# Side-chain requirements of a nanobody against a phytanoyl-CoA dioxygenase family protein

The starting design was a 119-residue nanobody (VHH) that could not be placed with confidence on its target, a phytanoyl-CoA dioxygenase family protein from the PVC group. All structures and binding effects described here were computed rather than measured.

Target sequence: MITTNNAIVTDDMIRQFKEEGYFIIEKALAEEQIEAMRGELGGFMDAIHQKMDEEGTDSLGITHRNKRYFIPHTYNRSQIMHDFIFGPIMQEICRATLGDNVNFFLDQWVVKSAEKGMSFSWHQDSGYIGFDHNPYLTCWTPLDDVNEENGTVYLLPYSHIGVKTRVTHIWDEVTNDMIGYFGDDPGIPVIVPAGSIACFSSVCFHRSGVNTSPNMRRVMLTQYSADRIIDPLTKKPQISAIPFIKDGEVINECYPIKDPHDIG

Starting nanobody: QVQLVESGGGLVQAGGSLRLSCAASGSFFSISNAGWYRQAPGKQRELVAAIDKKGKTTYADSVKGRFTISRDNAKNTVYLQMNSLKPGDTAVYYCNLLFEGRDRELDYWGQGTQVTVSS

Residues are numbered sequentially along each chain, not by an antibody scheme. Each variant was built on and compared with the working design, the best obtained up to that point.

## 1. R104Y and E105L

Introducing R104Y and E105L was predicted to weaken binding. Both replaced charged CDR3 residues with more hydrophobic ones, but neither design had a dependable pose from which to explain the loss.

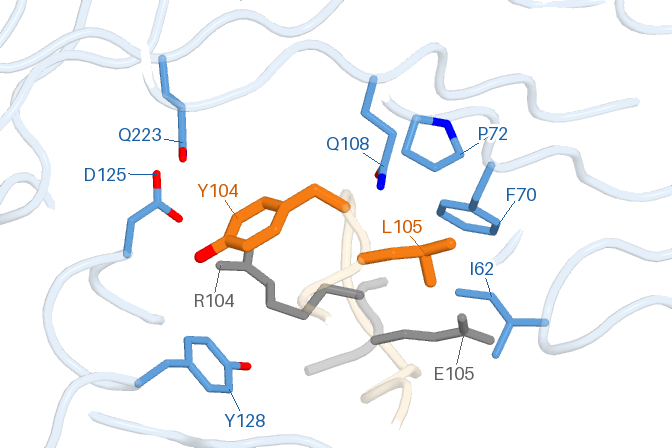
R104Y and E105L with target Ile62, Asp125 and Tyr128 (old side chains gray, new ones orange, target residues blue). Here and below, any dashes link polar atoms that lie close in one sampled model; some don't hold up in repeat predictions, and the text doesn't count them.

## 2. E100Q and D103R

With E100Q and D103R, predicted affinity roughly matched that of the working design. Removing two acidic groups from CDR3 left the placement uncertain, and the starting sequence was retained.

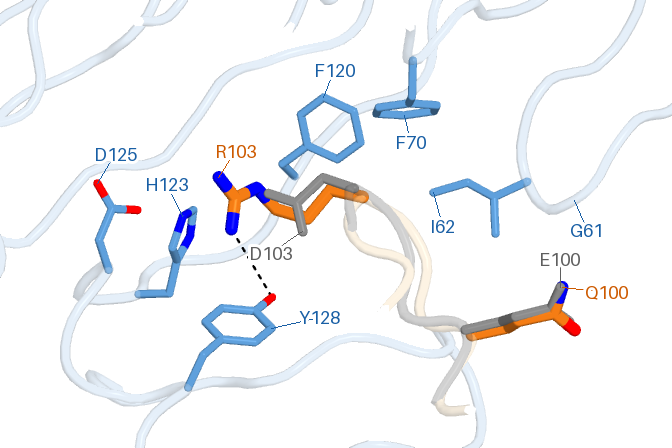
E100Q and D103R with target Ile62, Phe70 and Phe120.

## 3. R102V

Once R102V was in the sequence, computed affinity was higher, and a defined pose emerged. Val102 in CDR3 rested against target Phe120, Asn176 and Asp177 and formed a backbone-to-backbone hydrogen bond with Asn176. Valine is compact and favors an extended backbone, so it probably suited this strand better than the long, charged arginine. The variant became the working design.

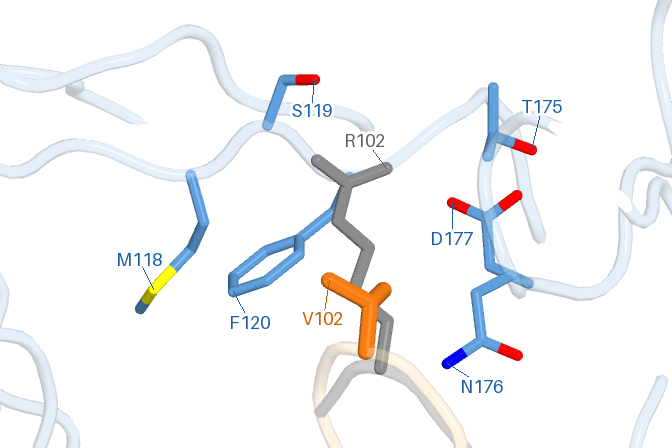
R102V with target Phe120, Asn176 and Asp177.

## 4. E105K

For E105K, the prediction was a large loss. Glu105 had lain against target Ile62 and hydrogen-bonded to its backbone, whereas the lysine variant had no reliable pose. Lysine reverses the charge and cannot accept a hydrogen bond with its side chain, which may explain the result.

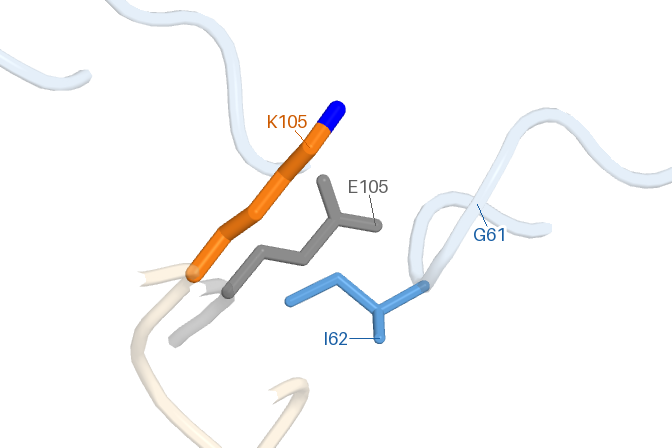
E105K with target Gly61 and Ile62.

## 5. D103S and E105H

The D103S and E105H variant appeared to bind far more weakly in the model. Asp103 had touched target Phe70 and Phe120, and Glu105 had engaged Ile62. Without these two acids the placement became uncertain, although their contributions could not be separated.

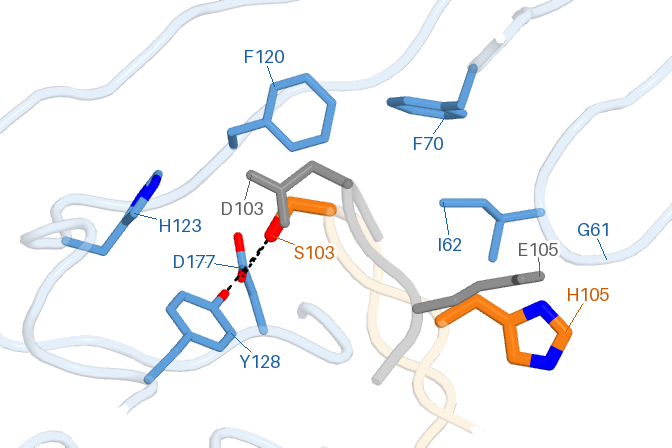
D103S and E105H with target Ile62, Phe70 and Phe120.

## 6. I31S and E100Y

The variant carrying I31S and E100Y behaved as a poorer binder in the calculations and lacked a settled pose. Ile31 in CDR1 had contacted target Trp171, while Glu100 had touched Ile62 and hydrogen-bonded through its backbone to Asn176. Lost hydrophobic surface at position 31 or added bulk at 100 could have been responsible.

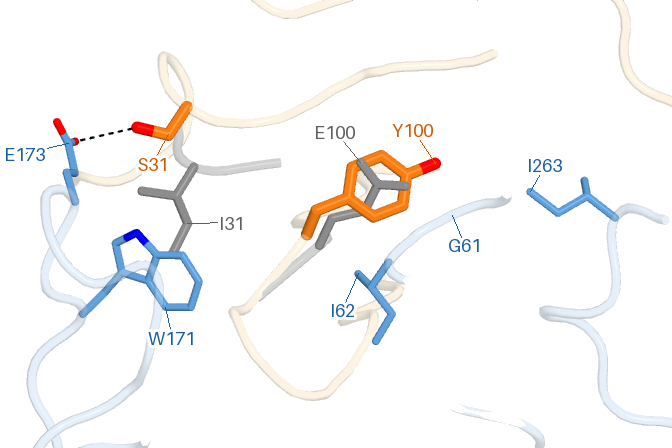
I31S and E100Y with target Ile62 and Trp171.

## 7. I31L and L106F

Swapping in I31L and L106F was expected to leave a much weaker binder. Ile31 and Leu106 had met target Trp171 and Tyr128, respectively, and no clear pose survived their replacement. Both positions remained hydrophobic, suggesting that shape or size mattered beside these rings.

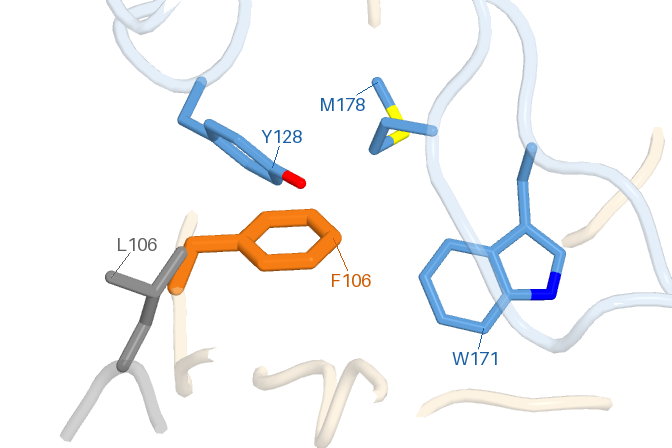
L106F with target Tyr128, Trp171 and Met178.

## 8. F28W and D103Y

With F28W and D103Y, predicted affinity fell steeply. Phe28 had rested on target Met178, and Asp103 on Phe70 and Phe120. The variant could not be placed reliably, perhaps because one or both larger side chains crowded the interface.

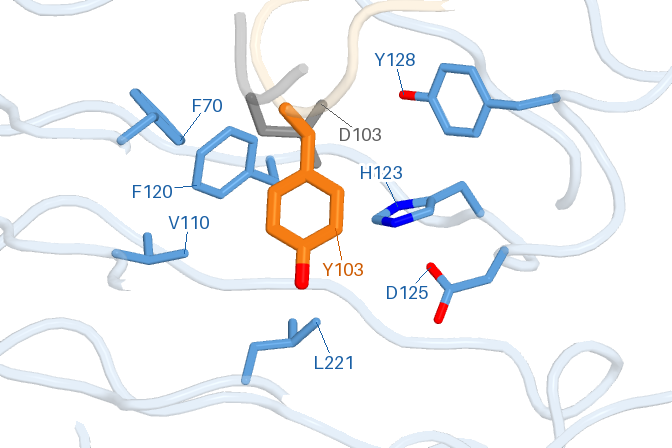
D103Y with target Phe70, Phe120 and His123.

## 9. G26L and F28L

After G26L and F28L were introduced, computed affinity was higher. In CDR1, Leu26 grazed target Gln238, where glycine had made no lasting contact, and Leu28 kept the contact with Met178 while adding Tyr128.

The pose also shifted. Binder Val5 replaced Gln3 against target Thr234, and binder Ser25 touched Leu233 and hydrogen-bonded to Asp231. Binder Gln1 left target Gly130, and Glu100 lost its backbone bond to target Asn176. The gain may thus have reflected a general reseating, and both substitutions were carried forward.

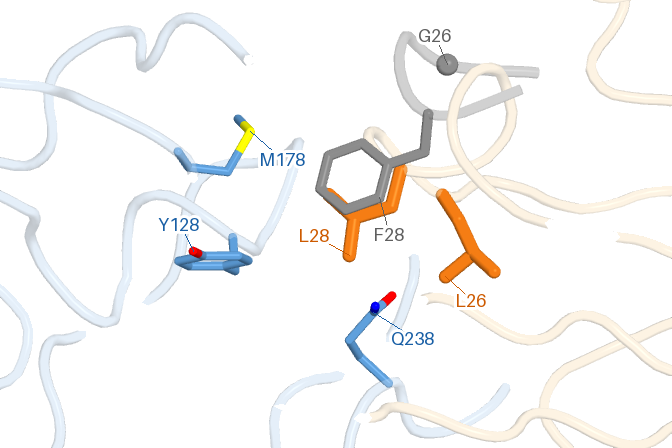
G26L and F28L with target Tyr128, Met178 and Gln238.

## 10. D103L and E105Y

For D103L and E105Y, the model returned a large loss and no dependable pose. Asp103 and Glu105 had contacted target Phe120 and Ile62. Although these partners are hydrophobic, making both binder residues less polar evidently did not suit them.

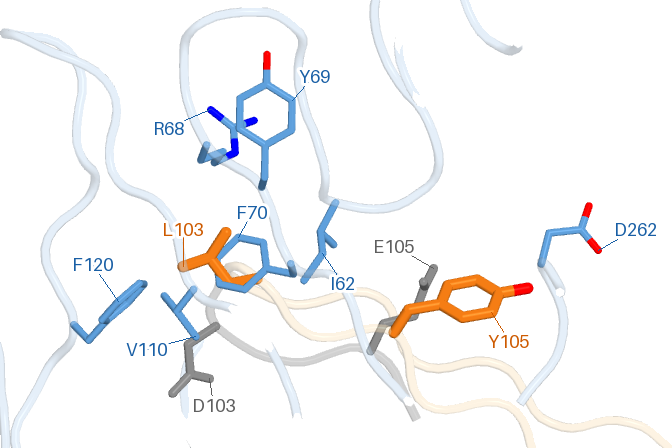
D103L and E105Y, laid onto the earlier design's pose, with target Ile62, Phe70 and Phe120.

## 11. L26Y and D103Y

Combining L26Y with D103Y appeared to lower predicted affinity sharply. The light contact of Leu26 with target Gln238 and that of Asp103 with Phe120 gave way to an uncertain placement. This second loss involving D103Y cast suspicion on tyrosine there, though it was never tested alone.

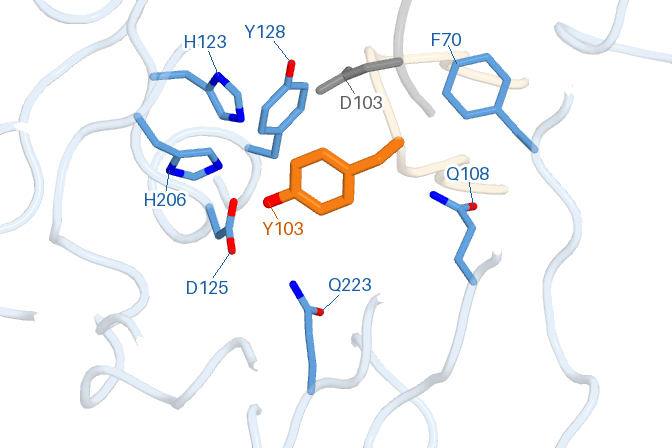
D103Y with target Phe70, His123 and Asp125.

## 12. L28I and V102R

The L28I and V102R variant was modelled as a severely compromised binder, without a defined pose. Leu28 had touched target Tyr128 and Met178, while Val102 had contacted Met118, Phe120, Asn176 and Asp177 and maintained its backbone bond. Restoring arginine reversed the gain of variant 3 and was the likelier cause.

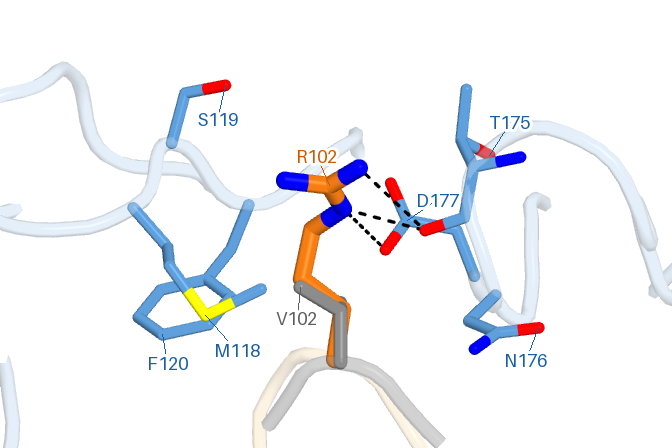
V102R with target Met118, Phe120, Asn176 and Asp177.

## 13. K56S and E100Q

Introducing K56S and E100Q was predicted to strengthen binding. Position 56 in CDR2 had no consistent target contact before or after, and Gln100 lay against target Ile62 as glutamate had. The contacts therefore did not explain the gain. Both substitutions entered the working design.

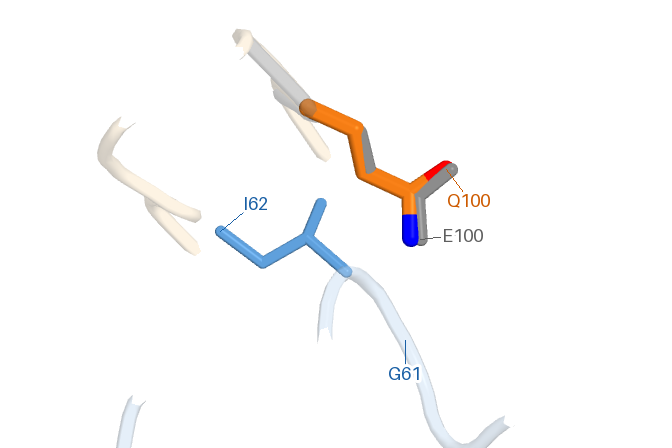
E100Q with target Gly61 and Ile62.

## 14. I31V and A34L

With I31V and A34L, computed affinity rose greatly. The smaller Val31 preserved the contact with target Trp171, while position 34 stayed clear of the target. Elsewhere, binder Ala23 reached target Leu233, and Leu26 gained contact with Phe131 and a backbone hydrogen bond to Asp231, which lost its bond to binder Ser25. One or both substitutions may have helped CDR1 settle against these target loops, and both were kept.

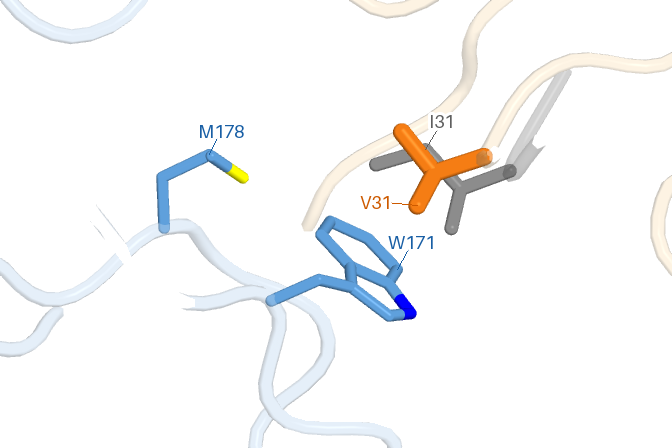
I31V with target Trp171 and Met178.

## 15. Q100H and E105K

Once Q100H and E105K were present, expected affinity was far lower and the pose unresolved. Gln100 and Glu105 had both touched target Ile62, and the Gln100 backbone had bonded to Asn176. Because E105K alone had been damaging, the effect of histidine remained unknown.

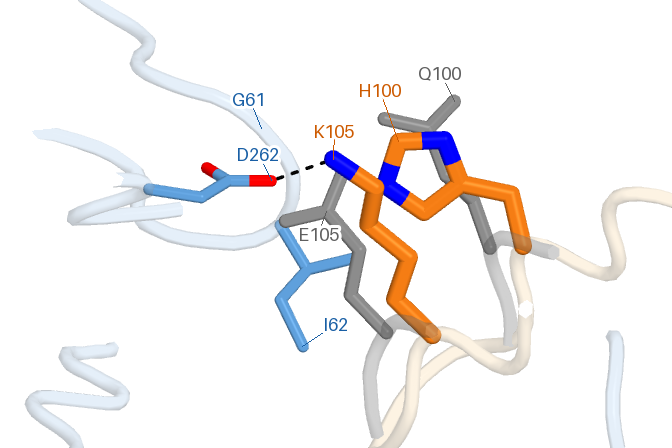
Q100H and E105K with target Gly61, Ile62 and Asp262.

## 16. L26K

For L26K, the computed result was a large loss. Leu26 had nestled against target Phe131, Asp231, Pro232 and Leu233, with its backbone bonded to Asp231. The variant adopted a different pose in which Lys26 had no stable contact. This largely nonpolar patch probably disfavored a charged side chain, despite the nearby aspartate.

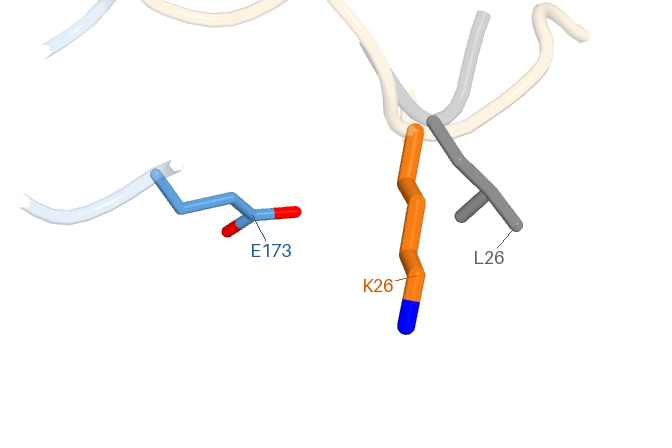
L26K, with the old binder laid onto the new pose, and target Glu173.

## 17. R104K and E105L

The R104K and E105L variant behaved as a much poorer binder in the prediction and had no reliable placement. Arg104 had formed a salt bridge with target Asp125, hydrogen-bonded to His123 and lain against Tyr128, while Glu105 had touched Ile62. Lysine keeps the charge but lacks the flat guanidinium group that may have served all three partners. The loss of Glu105 was an equally plausible cause.

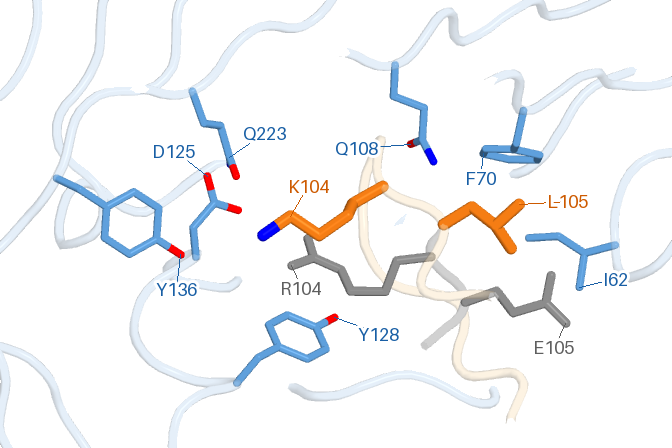
R104K and E105L with target Ile62, Asp125 and Tyr128.

## The final design and the preferences of the target

Variant 14 was the best overall, combining G26L, F28L, I31V, A34L, K56S, E100Q and R102V. It was predicted to bind far better than the starting design, with a confidently modelled interface.

Final nanobody: QVQLVESGGGLVQAGGSLRLSCAASLSLFSVSNLGWYRQAPGKQRELVAAIDKKGSTTYADSVKGRFTISRDNAKNTVYLQMNSLKPGDTAVYYCNLLFQGVDRELDYWGQGTQVTVSS

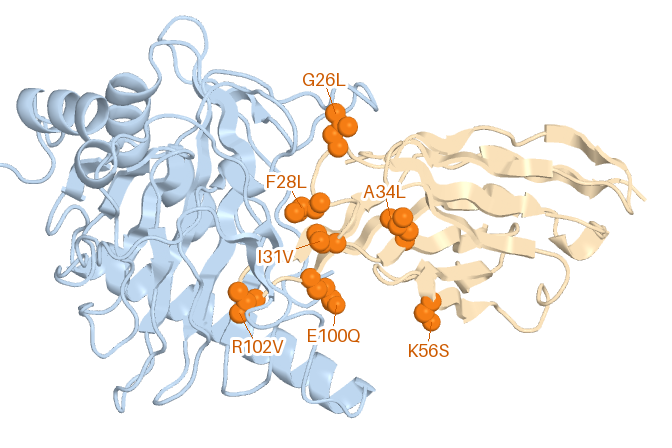
The final complex, with the target pale blue, the binder pale orange and side chains differing from the start as orange spheres.

In CDR1, the predictions favored aliphatic side chains of modest size: Leu26 against the target patch of Phe131, Pro232 and Leu233, Leu28 against target Tyr128 and Met178, and Val31 against target Trp171. Binder Phe99 also contacted both Tyr128 and Trp171. Leu34 and Ser56 accompanied gains without steady contacts of their own.

In CDR3, they favored a compact valine at 102, beside target Phe120 and bonded through its backbone to Asn176. They also favored retaining Arg104 opposite target Asp125, Asp103 beside target Phe120, and Gln100 and Glu105 against target Ile62. Polar contacts that were never varied completed the interface, including binder Lys53 with target Glu173, and binder Ser27 and Tyr108 with target Gln238.

The clearest choices to avoid, each isolated by a single substitution, were lysine at binder positions 26 and 105 and arginine at 102. Paired substitutions also argued, less firmly, against larger aromatic residues at 28, 100, 103 and 106. Every variant that replaced Glu105 was predicted to bind more weakly.